Designing a minibinder against the murein DD-endopeptidase MepM

The starting design was a 75-residue minibinder directed at the murein DD-endopeptidase MepM from Nitrososphaerota. All structures and effects on binding described here were computed, and are plausible estimates rather than measurements.

Target sequence: MSSKNSYSLPILKRLITRIDRTSSPAHVGKLKNAVDFLAPIGTPVLAAAEGVVTYVEDRYNIGGPDFSYQKFSNFIVLRHSNDEFSRYDHLNCQSSKVKVNQRVRCGEHIANVGMTGFTFVPHLHFQVFVFTGPNIWVDYVTLAISFVEDV

Starting binder sequence: QKYVLYEDLTAKQKKLFIKLLKSMIDGDPKAAKADAKALAKQLRKDGDNIEAANIENMYKIYKKDGGEHNLDGIF

In silico complex, binder last:
Amino acid sequence: MSSKNSYSLPILKRLITRIDRTSSPAHVGKLKNAVDFLAPIGTPVLAAAEGVVTYVEDRYNIGGPDFSYQKFSNFIVLRHSNDEFSRYDHLNCQSSKVKVNQRVRCGEHIANVGMTGFTFVPHLHFQVFVFTGPNIWVDYVTLAISFVEDV
Amino acid sequence: QKYVLYEDLTAKQKKLFIKLLKSMIDGDPKAAKADAKALAKQLRKDGDNIEAANIENMYKIYKKDGGEHNLDGIF
């Protein structure tokens, strides 16, 4: 199932080291449509479409290849048109530039790439999803992302 | 070492690891338990006993930390 909205790249194209849709072993099941953007720690993360901030976590400074770190991923969630949401994971500690309920424009700088949570390399985990029920942590499916520009 | 490096796994071990990740991500704790057991068994059969213990600990953490509730941001 593909997204109804079109999305811009969440990192400036010239700053992306590699775009990965298939190499991560975790892009399976509900996460199968997630996209990894490899980029250095500190790289600006941009809102992929206009929307409203629904969740911000940026307090953790813990990350690496230990599974016990999975609960320490920093992330932002945006609500967009058509009840589609985008999620931006592994964000750098205290790098959020936005607060819950803030409106953002497409391309607005919202945080920075980090290595927080369960991850092996600096990158942005990016996904577009819809909710399927009331539990925001499990009741969702990722959409195949329609990018404005070929990636 | 407290963790398993995916790229160091054999092809058979990689398939079992992906299966385990899928059952954890999809919030199927019964399948996740079985998949962790199967991967740990294969790792021990292959002489990778430390890795097998790390997979068993990975499942234990998954179960303890909420299973179905906090799997966004894995990788």

The binder's first helix lay along a target loop, with Ile18, Leu21, Lys22 and Ile25 against the stretch from target Pro25 to Leu31. Its third helix met target Phe67 through Met58, Ile61 and Tyr62. In its C-terminal loop, Asp72 formed a salt bridge with target Arg87, and the last residue, Phe75, sat among target Pro25, Ala26, Phe118 and Phe120. Each variant was built on the best design so far, called the baseline.

1. The model predicted that L71M with D72S strengthened the interface. Binder Leu71 had only grazed target Leu31 and Gln70, whereas the flexible methionine packed against target Phe67. Binder Ser72 gave up the salt bridge to target Arg87, but kept a hydrogen bond to Tyr140 and added one to Gln127. Either the new packing or the small hydroxyl side chain could have been responsible, and both mutations were carried forward.

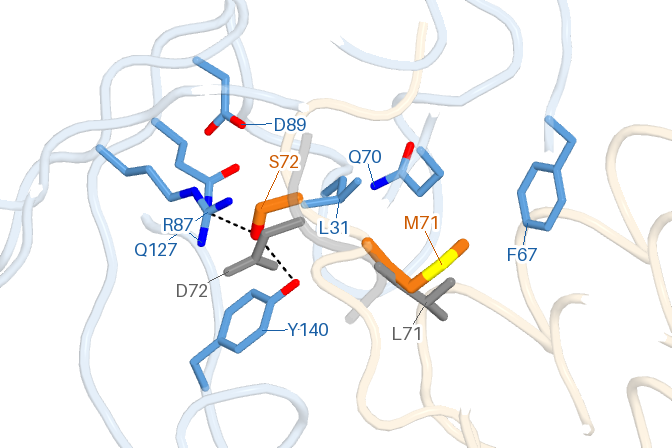
L71M and D72S near target Phe67, Arg87, Gln127 and Tyr140, with old side chains in gray, new ones in orange and target residues in blue. In every panel, a dashed line is a polar contact in that particular model; the text follows the consensus of the predictions, so the two can differ.

2. D26E with H69Y was predicted to reduce affinity relative to the baseline. Binder Glu26 kept the aspartate's hydrogen bond to the backbone of target Lys30. Binder His69 had packed against target Lys71 and bonded to its backbone, while tyrosine merely brushed target Gln70 and Trp137, a possible source of the loss. Neither mutation was kept.

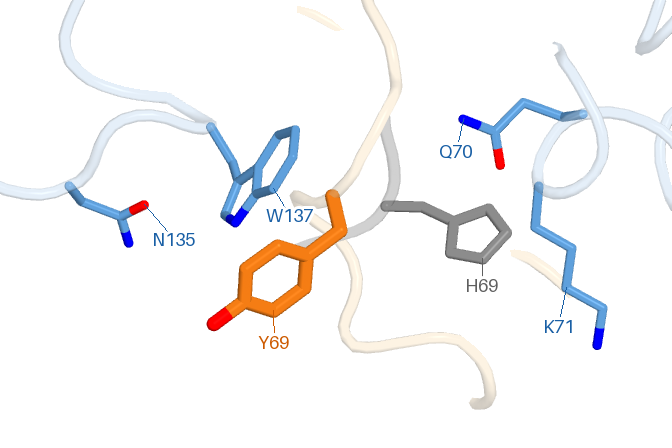
H69Y beside target Gln70, Lys71, Asn135 and Trp137.

3. Against the baseline, H69M with N70D was predicted to make a far better binder. Binder Met69 exchanged the contacts with target Lys71 for packing on Phe67 and Gln70. At binder position 70, aspartate turned a hydrogen bond with target Arg87 into a salt bridge and stayed against Trp137. A nonpolar chain beside an aromatic ring and an acid beside an arginine were both plausible gains, and the pair entered the baseline.

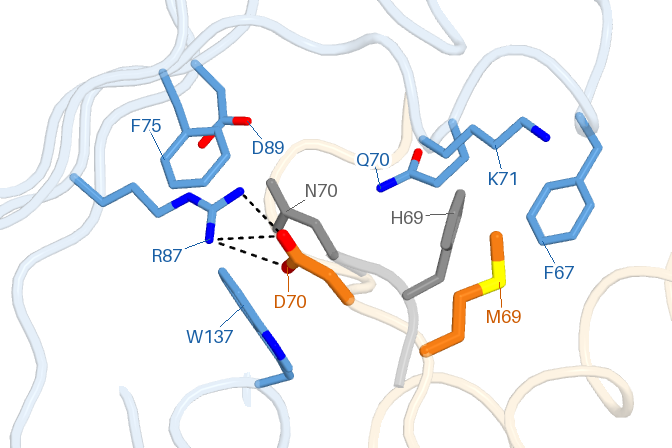
H69M and N70D with target Phe67, Gln70, Lys71, Arg87 and Trp137.

4. The variant with L21F and I74R was expected to bind much less tightly than the baseline. Binder Ile74 had rested on target Phe67, Gln70 and Phe118; arginine made only glancing contacts, including one with the like-charged target Arg87. Binder Phe21 reached target Phe118 in place of Pro25, and the whole binder shifted. Added bulk and misplaced charge may both have contributed, and the variant was dropped.

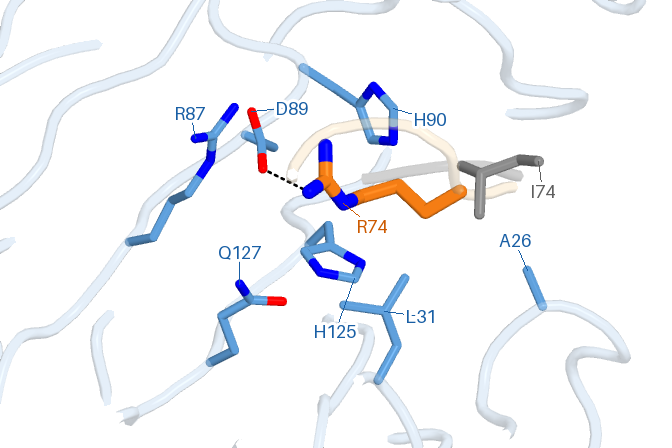
I74R among target Ala26, Arg87, Asp89 and His90.

5. According to the model, K22Y with Y62F weakened the interface. Binder Tyr22 lay on target Val28 and Gly29 as the lysine had, and binder Phe62 skimmed target Phe67 as the tyrosine had. Binder Met24 even gained packing on that ring. The contacts did not explain the decline, and the baseline stood.

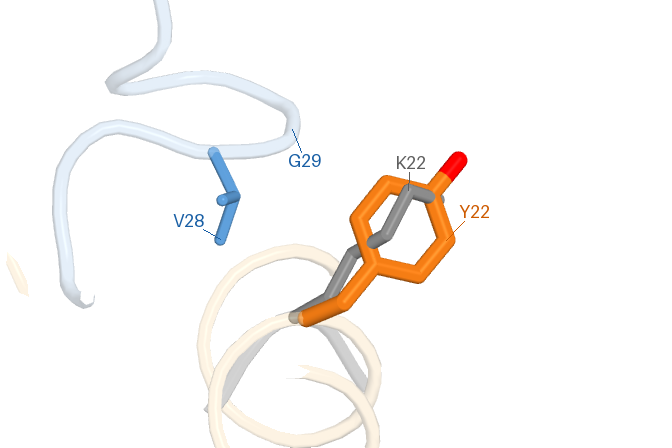
K22Y next to target Val28 and Gly29.

6. Compared with the baseline, I25Q with F75Y was predicted to reduce affinity greatly. Binder Ile25 had packed against target Ala26, Lys30 and Leu31; glutamine kept only the Leu31 packing and bonded to the Ala26 backbone. Binder Tyr75 retained the ring contacts but lost a backbone hydrogen bond to target Thr119. Both mutations brought polar groups to largely nonpolar surfaces, where shedding water was probably costly. Neither was retained.

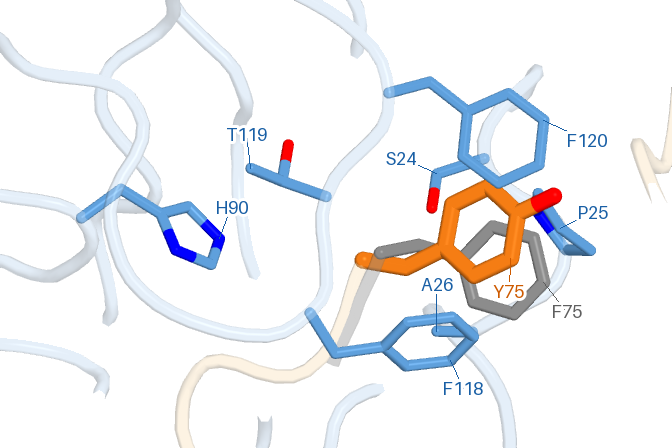
F75Y among target Pro25, Ala26, Phe118, Thr119 and Phe120.

7. Y6K with S72L was predicted to leave a far poorer binder than the baseline. Binder Tyr6 had covered target Pro25, but lysine found no lasting partner. Binder Leu72 packed against target Arg87 and Tyr140, yet lacked the hydroxyl that had bonded to Gln127 and Tyr140, and the neighbouring backbone bonds rearranged. Nonpolar bulk seemed a poor replacement at this polar site, although the loss of Tyr6 could also have mattered. Both were discarded.

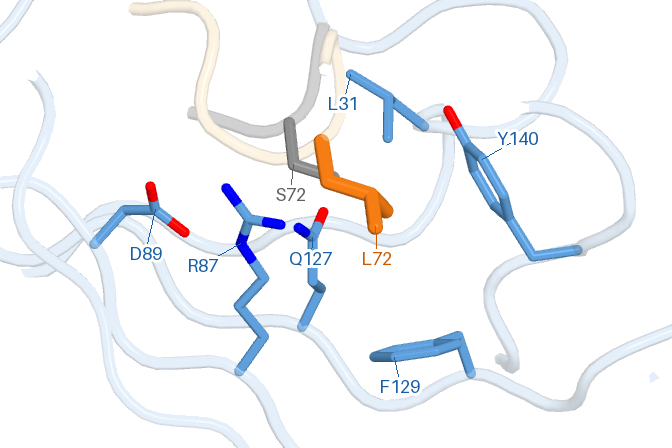
S72L with target Arg87, Asp89, Gln127 and Tyr140.

8. The Y62V and S72R variant was expected to bind far less tightly than the baseline, and was set aside. It could not be placed reliably on the target, so its contacts were unknown. Binder Ser72 had sat against target Arg87, where an arginine might suffer both crowding and repulsion. Valine also removed the binder ring that had lightly touched target Phe67.

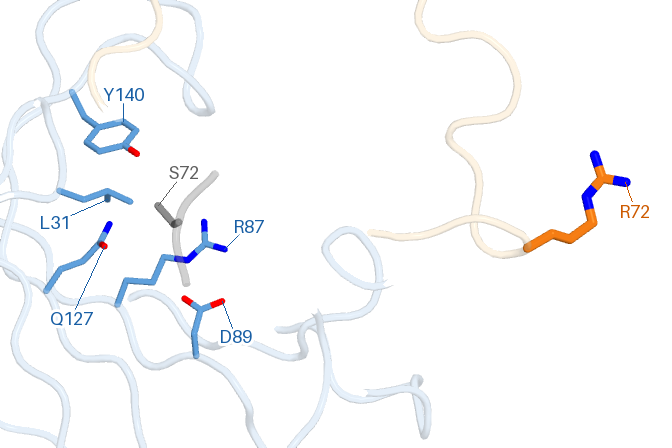
S72R laid onto the earlier design's pose, near target Arg87, Asp89, Gln127 and Tyr140.

9. The model indicated that I18W with I25D severely weakened the interface, and it offered no dependable binding arrangement. Binder Ile18 had rested on target Pro25, and binder Ile25 on target Ala26, Lys30 and Leu31. Tryptophan may have been too large for the first site, and a charged aspartate ill suited to the second. The baseline was unchanged.

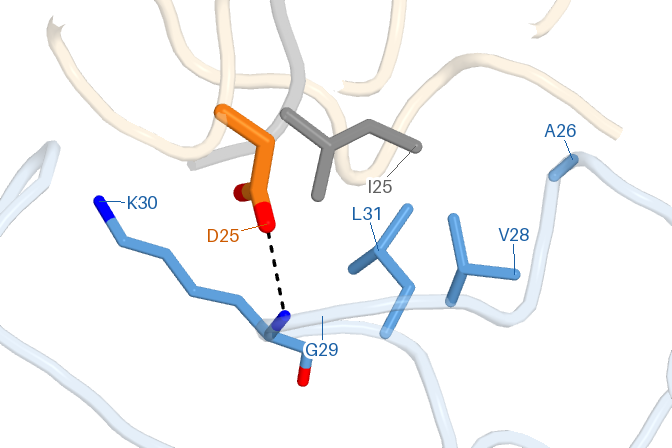
I25D beside target Ala26, Lys30 and Leu31.

10. Y62F with D70E was predicted to lower affinity sharply from the baseline, and was rejected. The binder's position was again uncertain. Glutamate preserved the charge that binder Asp70 had presented to target Arg87, but was longer by a methylene group. Since Y62F had accompanied a milder loss in variant 5, side-chain length at position 70 was the likelier problem, though it was not tested alone.

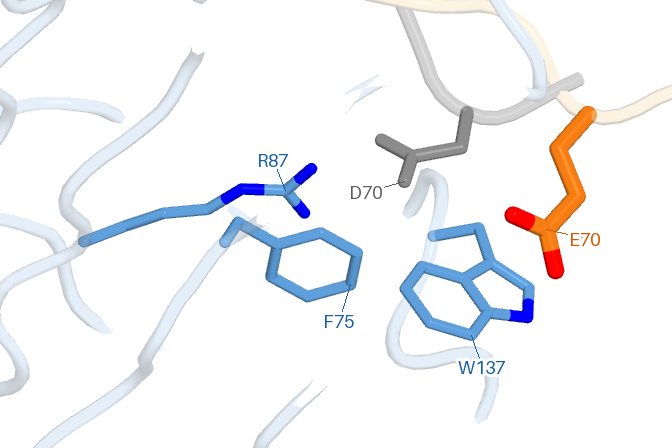
D70E laid onto the earlier design's pose, with target Phe75, Arg87 and Trp137.

11. Against the baseline, E68T with F75A was predicted to give a much poorer binder. Alanine at binder position 75 touched target Thr119 and His123, but lost the ring's packing on Pro25, Ala26, Phe118 and Phe120, along with the backbone hydrogen bonds. Binder Thr68 lay against target Trp137 and made no bond to Asn135. Vacating the aromatic site probably cost the most, and neither mutation was kept.

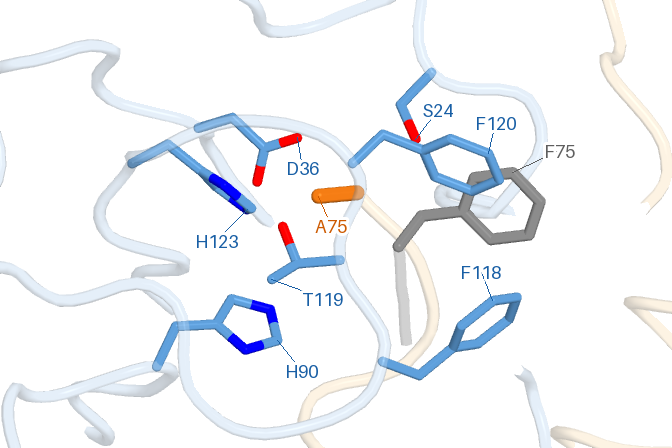
F75A among target Phe118, Thr119, Phe120 and His123.

12. The variant carrying I18V and E68L was expected to bind less tightly than the baseline. Binder Val18 still met target Pro25, and binder Leu68 still met target Val138. Leucine, however, could not reproduce the glutamate's hydrogen bond to target Asn135. That loss, or the smaller surface of valine, may have accounted for the result. The baseline remained in place.

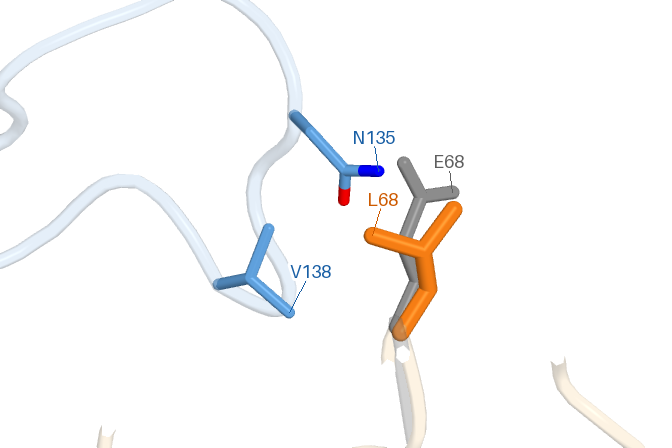
E68L beside target Asn135 and Val138.

13. In the model, Y6T with I18L weakened the interface. Binder Leu18 maintained packing on target Pro25, but the short Thr6 scarcely reached it. Binder Tyr3 also lost contact with target Pro65 and Asp66, and binder Leu21 with target Ala26. Aromatic rings stack well on proline, which might explain why both variants lacking Tyr6 fared worse. This pair was not carried forward.

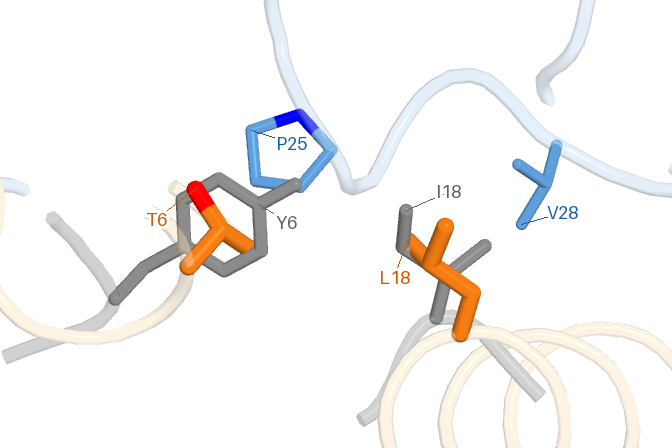
Y6T and I18L near target Pro25 and Val28.

14. K2N with G27A, compared with the baseline, was predicted to enhance affinity. Neither original binder residue had made a persistent contact. Asn2 now brushed the target from Pro65 to Ser68, the methyl group of Ala27 packed against target Val138, and binder Met24 regained target Phe67. These additions may have extended the interface without crowding it, and both mutations joined the baseline.

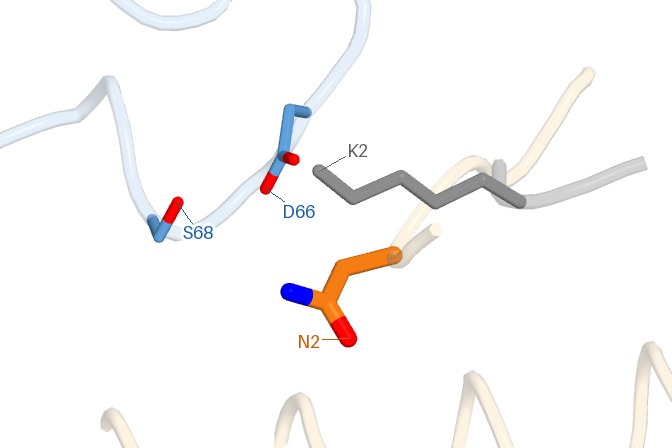
K2N near target Asp66 and Ser68, with the old binder laid onto the new pose.

15. Y62W with E68L was predicted to produce a far poorer binder than the new baseline. Binder Trp62 packed more fully on target Phe67, while binder Leu68 traded the bond to target Asn135 for contacts with Gln70 and Trp137. Meanwhile binder Ala27, Met69 and Asp70 lost packing on target Val138, Gln70 and Trp137, respectively. The local gains appeared to come at the expense of other contacts, and both mutations were dropped.

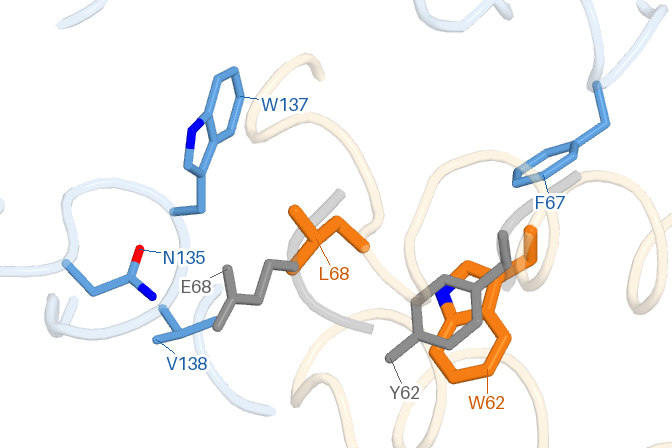
Y62W and E68L with target Phe67, Asn135, Trp137 and Val138.

16. The L21F and D70N variant was expected to bind much more weakly than the baseline. Neutral Asn70 on the binder lost the salt bridge to target Arg87. As in variant 4, binder Phe21 met target Phe118 instead of Pro25, the binder shifted, and its Ile18 left Pro25. The recurrence suggested that the larger ring displaced the first helix, though the lost charge could have added to the damage. Neither mutation was retained.

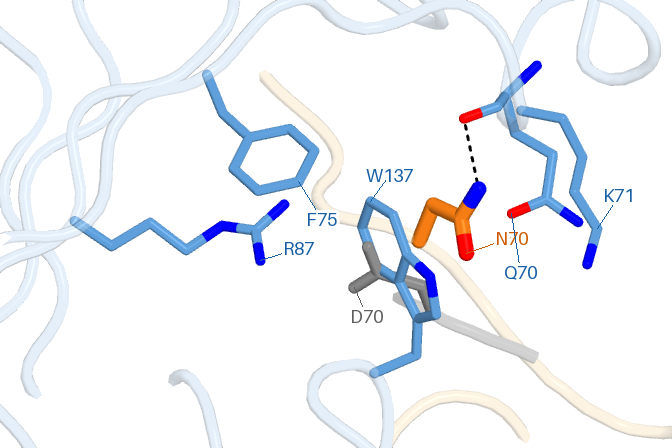
D70N near target Gln70, Arg87 and Trp137.

17. The model predicted a much weaker interface for L21V with F75H. Binder Val21 touched target Val28 in place of Pro25 and Ala26. Binder His75 left the phenylalanine's site and hydrogen-bonded to target Asp20 and Asp36, while binder Asp70 came close to the like-charged target Asp89. The new polar bonds apparently did not repay the lost nonpolar packing, and the baseline stood.

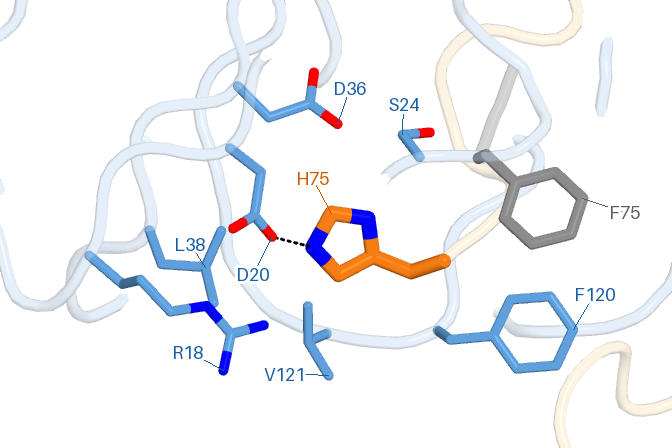
F75H with target Asp20, Asp36, Leu38, Phe120 and Val121, the old binder laid onto the new pose.

18. Relative to the baseline, D26T with M71L was predicted to reduce affinity greatly, and was rejected. No trustworthy placement emerged. Binder Asp26 had bonded to the backbone of target Lys30, and binder Met71 had packed against target Phe67, so either contact may have been lost. Leu71 had been compatible with the starting arrangement, however, and the cause remained unresolved.

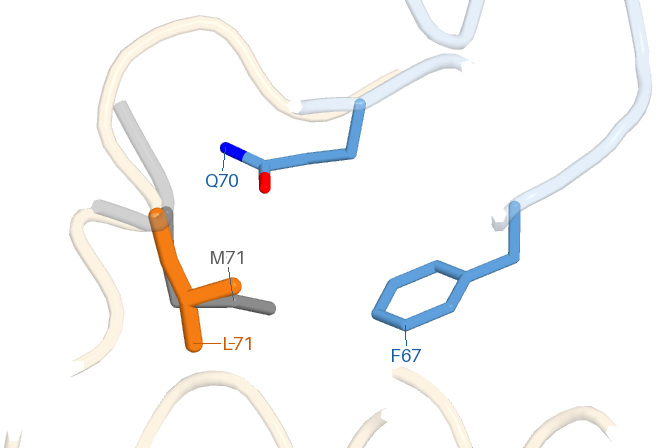
M71L beside target Phe67 and Gln70.

The best design overall was variant 14, which carried K2N, G27A, H69M, N70D, L71M and D72S. It was predicted to bind far better than the starting design, and its interface was modelled with confidence.

Final binder sequence: QNYVLYEDLTAKQKKLFIKLLKSMIDADPKAAKADAKALAKQLRKDGDNIEAANIENMYKIYKKDGGEMDMSGIF

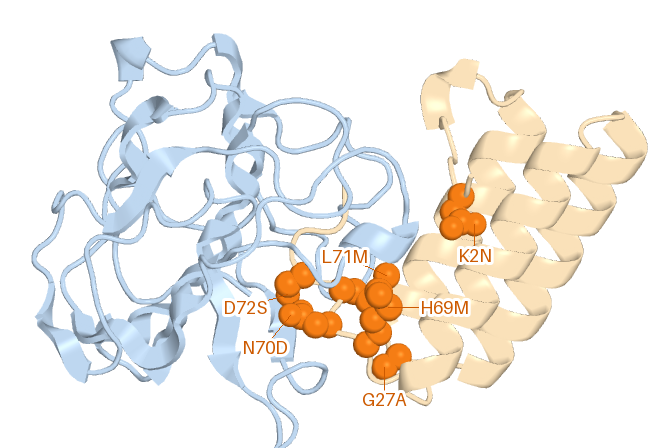
The final complex, with the target in pale blue, the binder in pale orange and the side chains that differ from the start as orange spheres.

Because mutations came in pairs, the preferences of single positions were inferences. The predictions favored a binder whose C-terminal loop matched the target closely. This meant Phe75 against target Pro25, Ala26, Phe118 and Phe120; a small hydroxyl residue at 72 bonding to target Gln127 and Tyr140; a short acid at 70 paired with target Arg87; and Glu68 reaching target Asn135. They also favored nonpolar side chains around target Phe67, supplied by binder Met69, Met71 and Ile74 alongside the unvaried Met24, Met58 and Ile61.

Along the target loop from Pro25 to Leu31, the predictions favored the binder's aromatic Tyr6, its medium-sized aliphatic Ile18, Leu21 and Ile25, and its hydrogen-bonding Asp26, with the adjacent Ala27 touching target Val138. They disfavored variants with more bulk at binder positions 21, 62 or 72, polar or charged groups at 25, 74 or 75, a longer or neutral side chain at 70, or no ring at 75. A new contact was generally not predicted to help when it displaced the packing around it.